# Antibody mutations against a Streblomastix strix condensin subunit

The target is the condensin complex subunit 1 C-terminal domain-containing protein of Streblomastix strix.

Target sequence (residues cited without a prefix): MLECDGINKIFALFQQTEDEYKKNQAAVCIGRLFKSREIENRQMRSEIIAHLKTMINDPDEWNKNQSRFSLKFLAQNAVNRAEIEADGFVIPEQNAD

Starting antibody Fv (heavy chain H: and light chain L:, each numbered sequentially): VH: DVQLQESGPGLVKPSQSLSLTCSVTGYSKNSENPVNWIRQFPGNKLEWMGYIYYKEITDYNPSLKNRVSITRDTSKNQFFLKLNSVTAEDTARYYCTRSEDNGMYWGQGTLVTVSA VL: DIVMTQSQKFMSTSVGDRVSITCKASQNVYNFLAWYQQKPGQSPKLLIYSTSNRATGVPDRFTGSGSGTDFTLTINNMKSEDLADYFCQQTLGMPRTFGAGTKLELK

Folding the sequences together gives this model.
Amino acid sequence: MLECDGINKIFALFQQTEDEYKKNQAAVCIGRLFKSREIENRQMRSEIIAHLKTMINDPDEWNKNQSRFSLKFLAQNAVNRAEIEADGFVIPEQNAD
Amino acid sequence: DVQLQESGPGLVKPSQSLSLTCSVTGYSKNSENPVNWIRQFPGNKLEWMGYIYYKEITDYNPSLKNRVSITRDTSKNQFFLKLNSVTAEDTARYYCTRSEDNGMYWGQGTLVTVSA
Amino acid sequence: DIVMTQSQKFMSTSVGDRVSITCKASQNVYNFLAWYQQKPGQSPKLLIYSTSNRATGVPDRFTGSGSGTDFTLTINNMKSEDLADYFCQQTLGMPRTFGAGTKLELK
Repeated sequence: MLECDGINKIFALFQQTEDEYKKNQAAVCIGRLFKSREIENRQMRSEIIAHLKTMINDPDEWNKNQSRFSLKFLAQNAVNRAEIEADGFVIPEQNAD
Repeated sequence: DVQLQESGPGLVKPSQSLSLTCSVTGYSKNSENPVNWIRQFPGNKLEWMGYIYYKEITDYNPSLKNRVSITRDTSKNQFFLKLNSVTAEDTARYYCTRSEDNGMYWGQGTLVTVSA
Repeated sequence: DIVMTQSQKFMSTSVGDRVSITCKASQNVYNFLAWYQQKPGQSPKLLIYSTSNRATGVPDRFTGSGSGTDFTLTINNMKSEDLADYFCQQTLGMPRTFGAGTKLELK
């Protein structure tokens, strides 16, 4: 229905869009869709996690909150968590200053 | 204080496999941080080869896929690198590292020469 | 892969000088950048993480700055023990990638 083809389309939008708002929304959406589930596509996993990490320090409160939640959702899966923590990164328990 | 030490054969013939061991001393049990293998070529270029994480989850540099594997001993103080089908271009100093604080802490490295 | 470029392979300097080593990323890496020092015969040692944070035990004369694609490691009041190779590394994307290094030499 909305998921299998939708995921590939959302990731394509994430990669191709020049609109930061749409890029942020696509990353958060993928993070939520992969709650407790491995992102098996290596490029998708790397790019989405990297982008979510950049959003944690964004001055926009929506970006801070949604990126933190998306990273926490992804981290429920061990493969996603391994990449999130690859350099000893720690997901904030709440928004940082 | 955690120390990492690499060991293994210093000379390997082309087409054979390179096998190295990383021994960790002073290791803390609360660490789930990855252990990486990184090599440094003649001329100083550094290449991240991959890591192993808690529950034997691994990720490898795509440039080395199908040739590299990283494992660990169930006794939990040793990590292993295997690189298959080596050539002279695999001659390098091989390091194991521990990921921490958005960076890496390195062992002393061991030189591996691939020569006929 | 994110390509990290250190355009100067060698830099001549003197004790007491202020030295700036640059690193350029092929794409925005935000603040996800580390600096390593490698003295002759030794392994790399973490100096700076997340662009500007000094690792434990690193003297105040080492500072990191920059963001996005352009980064600088600055050594104020250069000392003889600072003669080494210096490498940048991006910590944003996979695979992790390093600059080719900059070697500090005495004039």

All structures and outcomes here are model predictions, and none is an experimental measurement.

## L:G93R and L:M94F

The mutant carrying L:G93R and L:M94F comes out level with the starting design in the prediction. In CDR-L3, L:G93 only grazes S46, whereas arginine forms a salt bridge with E47. Phenylalanine keeps the methionine's packing on E83 and also reaches A86. These added contacts bring no net gain, so the start remains the working design.

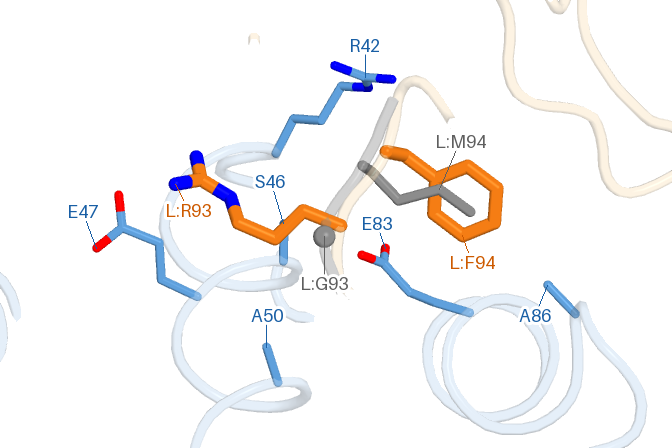
L:M94F and L:G93R near R42, S46, E47, A50, E83 and A86, with old side chains gray, new ones orange and target residues blue. Only one of the repeated predictions is pictured each time, with dashes for its possible hydrogen bonds; the description keeps to bonds found in a majority of the models.

## H:I57F and L:G93N

Together, H:I57F and L:G93N are strongly disfavored by the calculation. H:I57, in CDR-H2, packs against the helical residues A78 and V79, a small nonpolar patch that may not accommodate a ring. The mutant cannot be placed reliably, however, and the asparagine could also be responsible.

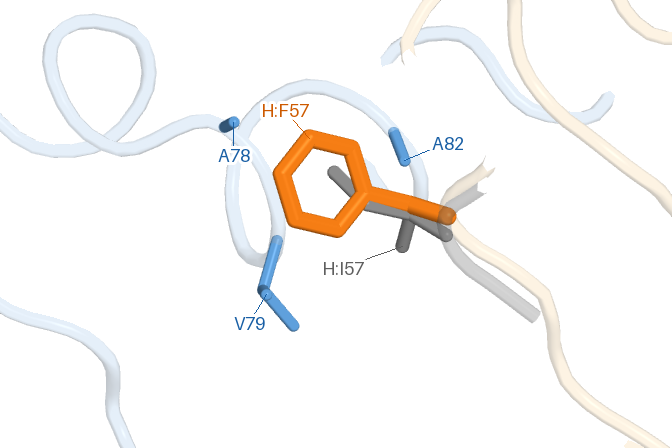
H:I57F beside A78, V79 and A82.

## H:Y60F and H:S99D

With H:Y60F and H:S99D, the design falls far behind in the prediction. H:Y60 hardly meets R42, while H:S99, in CDR-H3, hydrogen-bonds to the A86 backbone and packs on D87. No dependable pose emerges. Placing a carboxylate beside D87 is the likelier problem, though the pair does not isolate it.

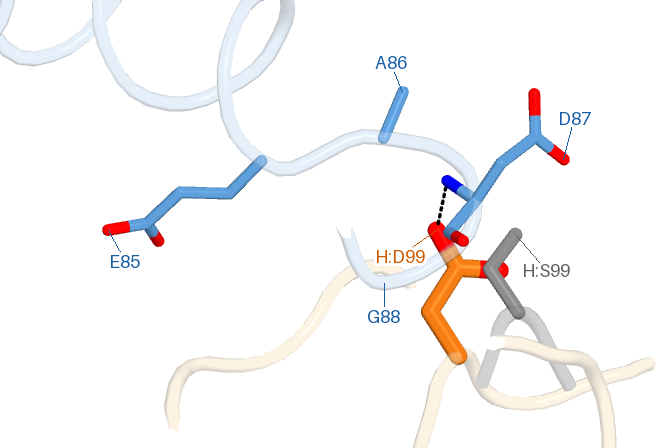
H:S99D beside E85, A86, D87 and G88.

## H:P34A and H:Y51R

Combining H:P34A with H:Y51R is predicted to destabilize the complex. In CDR-H1, alanine keeps the proline's packing on A86 and adds a backbone hydrogen bond to it. Arginine gains a salt bridge with D87 but gives up the tyrosine's packing on A82 and A86 and its bond to the E83 backbone.

The pose shifts: H:Y53 trades hydrogen bonds with R81 and E85 for one with E83, and H:I57 leaves A78. The new bonds apparently do not repay this disturbance along the helix.

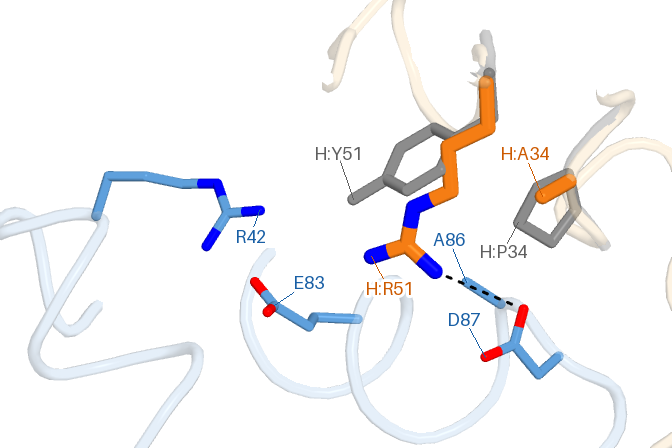
H:Y51R and H:P34A near R42, E83, A86 and D87, with the old binder laid onto the new pose.

## H:P34H, H:V35W, H:S99V and L:M94F

The combination of H:P34H, H:V35W, H:S99V and L:M94F comes out ahead in the prediction and becomes the working design. Where proline meets only A86, histidine packs on A82, E85 and A86 and hydrogen-bonds to the A82 backbone. Valine exchanges the serine's hydrogen bond for packing on A86 and still contacts D87. L:F94 again covers E83 and A86, while neither residue at H:35 steadily touches the target.

Fuller enclosure of A86, whose small side chain lets neighbors approach closely, is a plausible explanation. No single mutation can take the credit.

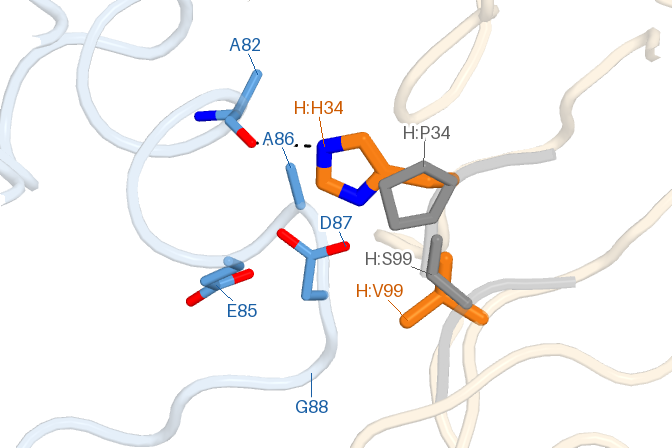
H:S99V and H:P34H around A82, E85, A86, D87 and G88.

## H:Y51D, H:D59N, L:F32L and L:F94Y

The calculation heavily disfavors the set H:Y51D, H:D59N, L:F32L and L:F94Y. It removes the ring resting on A82, neutralizes the salt-bridge partner of R42, shrinks the side chain against K53 and T54, and adds a hydroxyl near E83 and A86. Any of these could be costly, and no trustworthy pose is available to distinguish them.

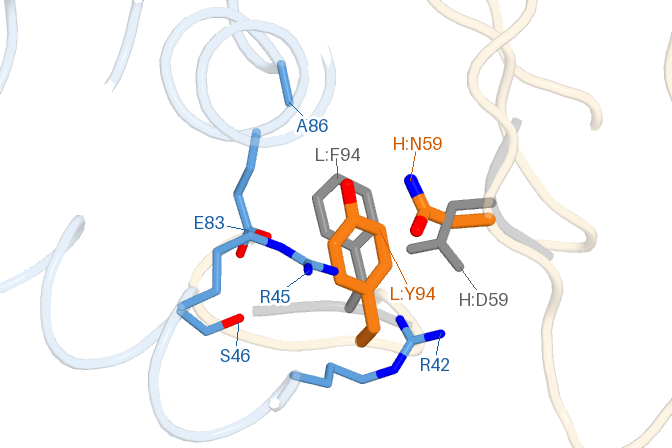
L:F94Y and H:D59N near R42, R45, S46, E83 and A86, with the mutant laid onto the earlier design's pose.

## H:V99D

On its own, H:V99D is predicted to destabilize the complex severely. Valine packs on A86 and D87, while the aspartate mutant has no settled pose. Repulsion from D87 and the cost of burying a charge are likely causes. This fits the earlier result with H:S99D, and the acceptance of neutral serine and valine here.

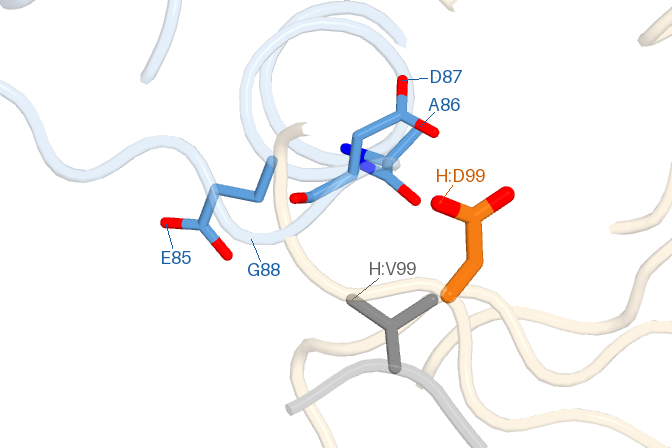
H:V99D beside E85, A86, D87 and G88, with the mutant laid onto the earlier design's pose.

## H:H34Y and L:F94Q

Pairing H:H34Y with L:F94Q puts the mutant behind in the prediction. Tyrosine preserves the histidine's packing but loses its hydrogen bond to the A82 backbone. Glutamine merely brushes E83 and A86, where phenylalanine packs against them. A salt bridge between H:E32 and R81 also disappears. Both the lost bonds and the looser packing may contribute.

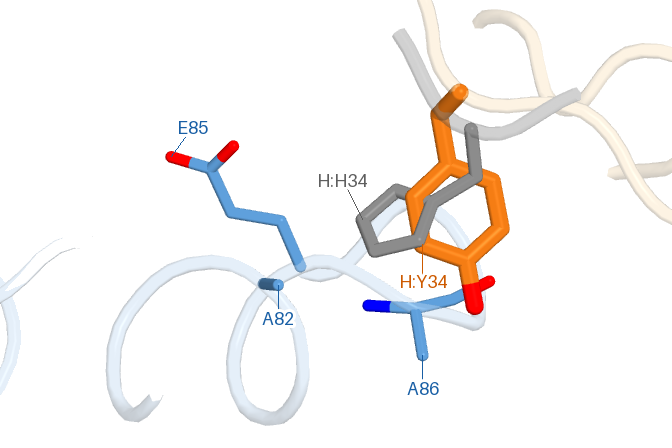
H:H34Y beside A82, E85 and A86.

## L:T91V and L:R96F

The L:T91V and L:R96F mutant is disfavored by a wide margin in the calculation. Valine packs on D87 as threonine does, but phenylalanine abandons the arginine's salt bridge with D87 and rests on A86, and the pose moves. Leaving that aspartate among nonpolar groups without its countercharge probably explains much of the drop.

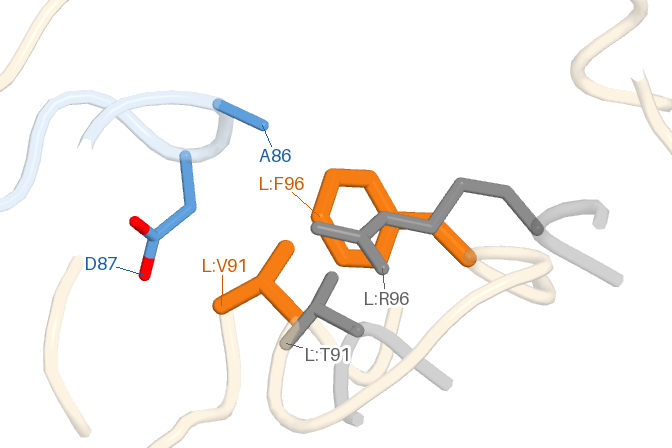
L:R96F and L:T91V beside A86 and D87.

## H:Y51Q and L:F32Y

Introducing H:Y51Q and L:F32Y leaves the design far behind in the prediction. Glutamine removes the aromatic surface on A82, and tyrosine adds a hydroxyl to the CDR-L1 ring that lies against K53 and T54. The resulting pose is too uncertain to interpret. Replacing H:Y51 again accompanies a loss, though never in isolation.

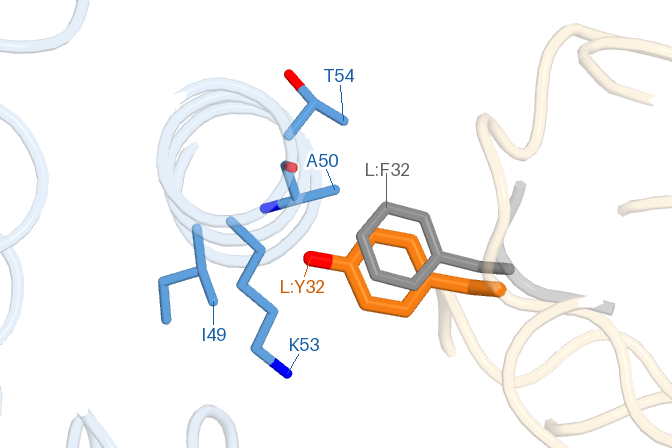
L:F32Y near I49, A50, K53 and T54, with the mutant laid onto the earlier design's pose.

## L:G93R

Made alone, L:G93R is predicted to stabilize the complex, and it joins the working design. Glycine only skims S46, while arginine packs on A50, presumably through its aliphatic stem. L:L92 gains packing on K53 and T54, and L:F32 reaches F89.

The benefit seems to come from closer seating of the light chain, since no E47 salt bridge appears. The same arginine with L:M94F gives no gain in the first mutant, which suggests a dependence on the heavy-chain mutations now present.

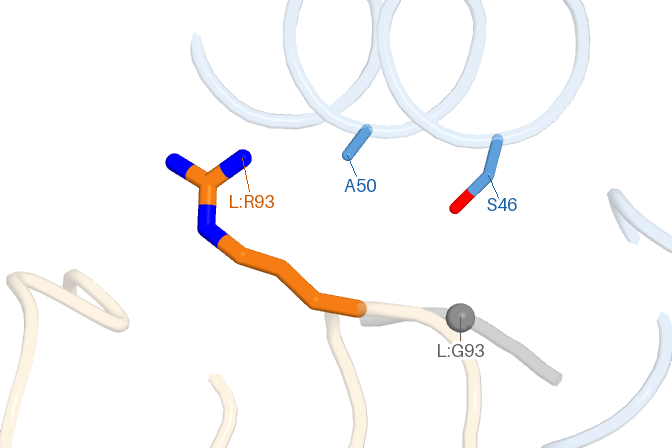
L:G93R beside S46 and A50.

## H:D101K, H:G103E, L:V29I and L:F94L

The calculation neither favors nor disfavors H:D101K, H:G103E, L:V29I and L:F94L as a group. Lysine picks up V90, while the glutamate and isoleucine make no lasting target contact. Leucine packs on E83 and A86, whereas L:F94 in the working design has moved toward R42 and S46.

L:Q89 gains a hydrogen bond to D87, and L:R96 one to the A86 backbone, but H:V99 loses A86 and L:L92 loses K53. Gains and losses appear to cancel, and the working design stands.

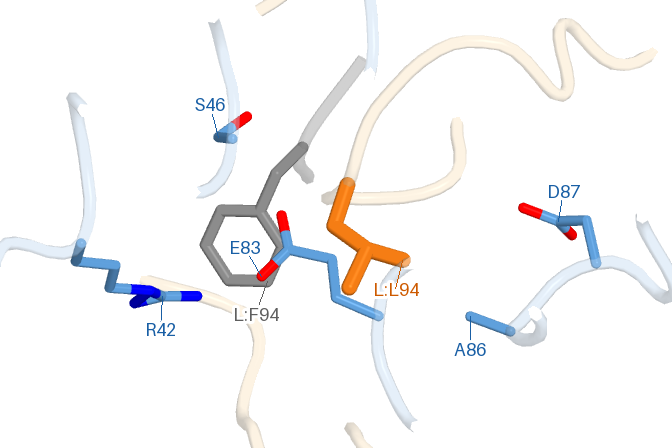
L:F94L among R42, S46, E83, A86 and D87.

## H:M104A and L:Y30G

H:M104A with L:Y30G is favored by the calculation, and both are carried forward. Glycine gives up the tyrosine's packing on T54, and H:104 has no steady target contact before or after.

Elsewhere, H:D101 meets G88, L:F94 returns to E83 and A86, and H:D59 is no longer close to the like-charged E83. H:H34 loses E85 and H:Y51 loses A86. Smaller side chains may let the loops settle better, but the contacts do not clearly explain the gain.

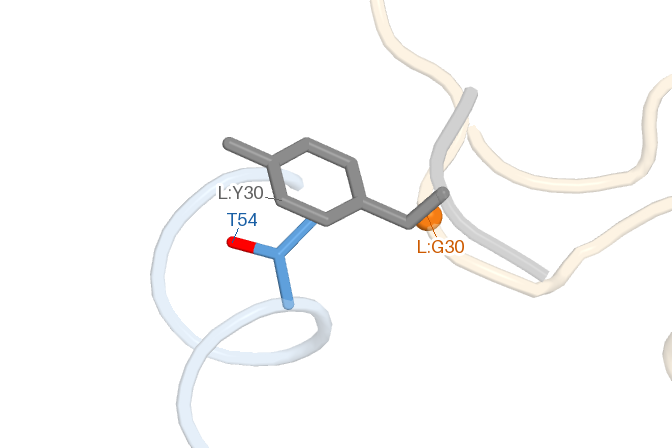
L:Y30G beside T54.

## H:N30D

H:N30D leaves the predicted stability essentially unchanged. Neither side chain at this CDR-H1 position steadily contacts the target, so the new charge probably has little to act on. The working design keeps asparagine.

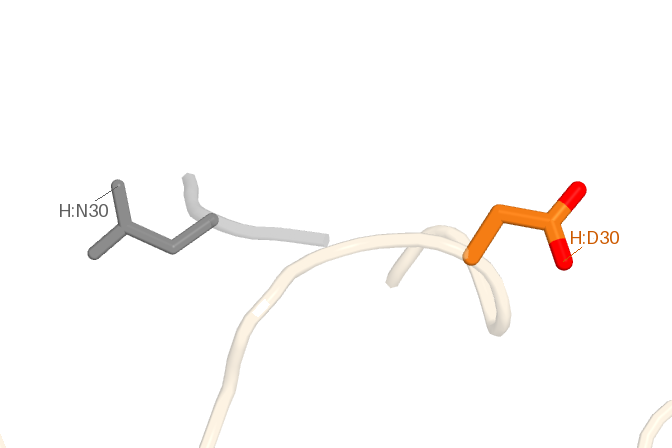
H:N30D, with the old binder laid onto the new pose and no target residue near enough to draw.

## H:Y54D

The H:Y54D mutant ties with the working design in the prediction and is not adopted. Unlike its neighbor H:Y53, this CDR-H2 position makes no persistent target contact with either side chain, which may be why such a large chemical change is tolerated.

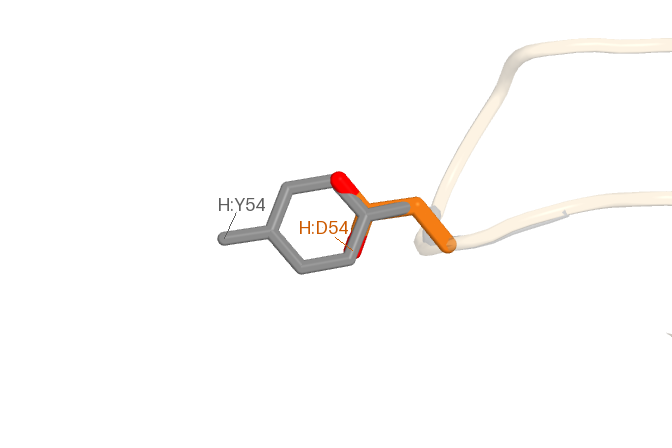
H:Y54D, with no target residue near enough to draw.

## The final design and what the target wants

The best design carries H:P34H, H:V35W, H:S99V, H:M104A, L:Y30G, L:G93R and L:M94F. It comes out far ahead of the start in the prediction, with a confidently modelled interface.

Final sequence: VH: DVQLQESGPGLVKPSQSLSLTCSVTGYSKNSENHWNWIRQFPGNKLEWMGYIYYKEITDYNPSLKNRVSITRDTSKNQFFLKLNSVTAEDTARYYCTRVEDNGAYWGQGTLVTVSA VL: DIVMTQSQKFMSTSVGDRVSITCKASQNVGNFLAWYQQKPGQSPKLLIYSTSNRATGVPDRFTGSGSGTDFTLTINNMKSEDLADYFCQQTLRFPRTFGAGTKLELK

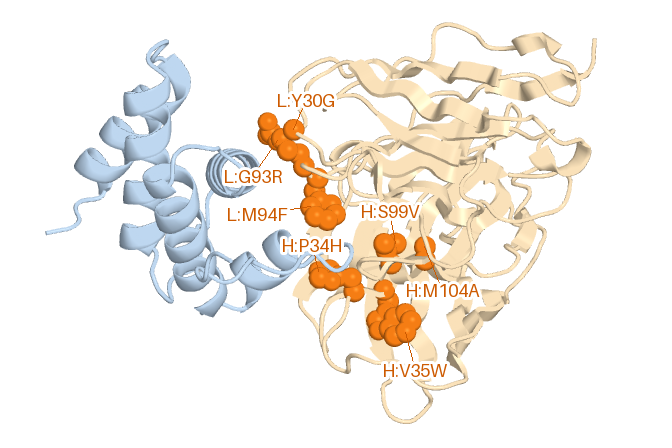
The whole final complex, with the target pale blue, the binder pale orange and side chains that differ from the start as orange spheres.

Around the A86–D87 loop, the predictions favor close packing with a countercharge for the aspartate: a small neutral residue at H:99, a hydrophobic one such as phenylalanine at L:94, and arginine at L:96. Along the A78–A82 helix, they favor histidine at H:34 to bond with the backbone, tyrosine at H:51 to cover A82, tyrosine at H:53 to bond with R81, and isoleucine at H:57 on A78 and V79.

On the helix bearing R42, the favored design pairs that arginine with H:D59. It covers the E47–T54 face with L:F32, L:L92 and the long side chain of L:R93, and needs no ring at L:30.

The clearest thing to avoid is aspartate at H:99. The predictions also argue against replacing H:Y51, H:I57, L:F32 or L:R96, or making L:94 polar, although that evidence comes only from combined mutations. Extra salt bridges do not by themselves improve a prediction, and aspartate away from the interface, at H:30 or H:54, offers no gain.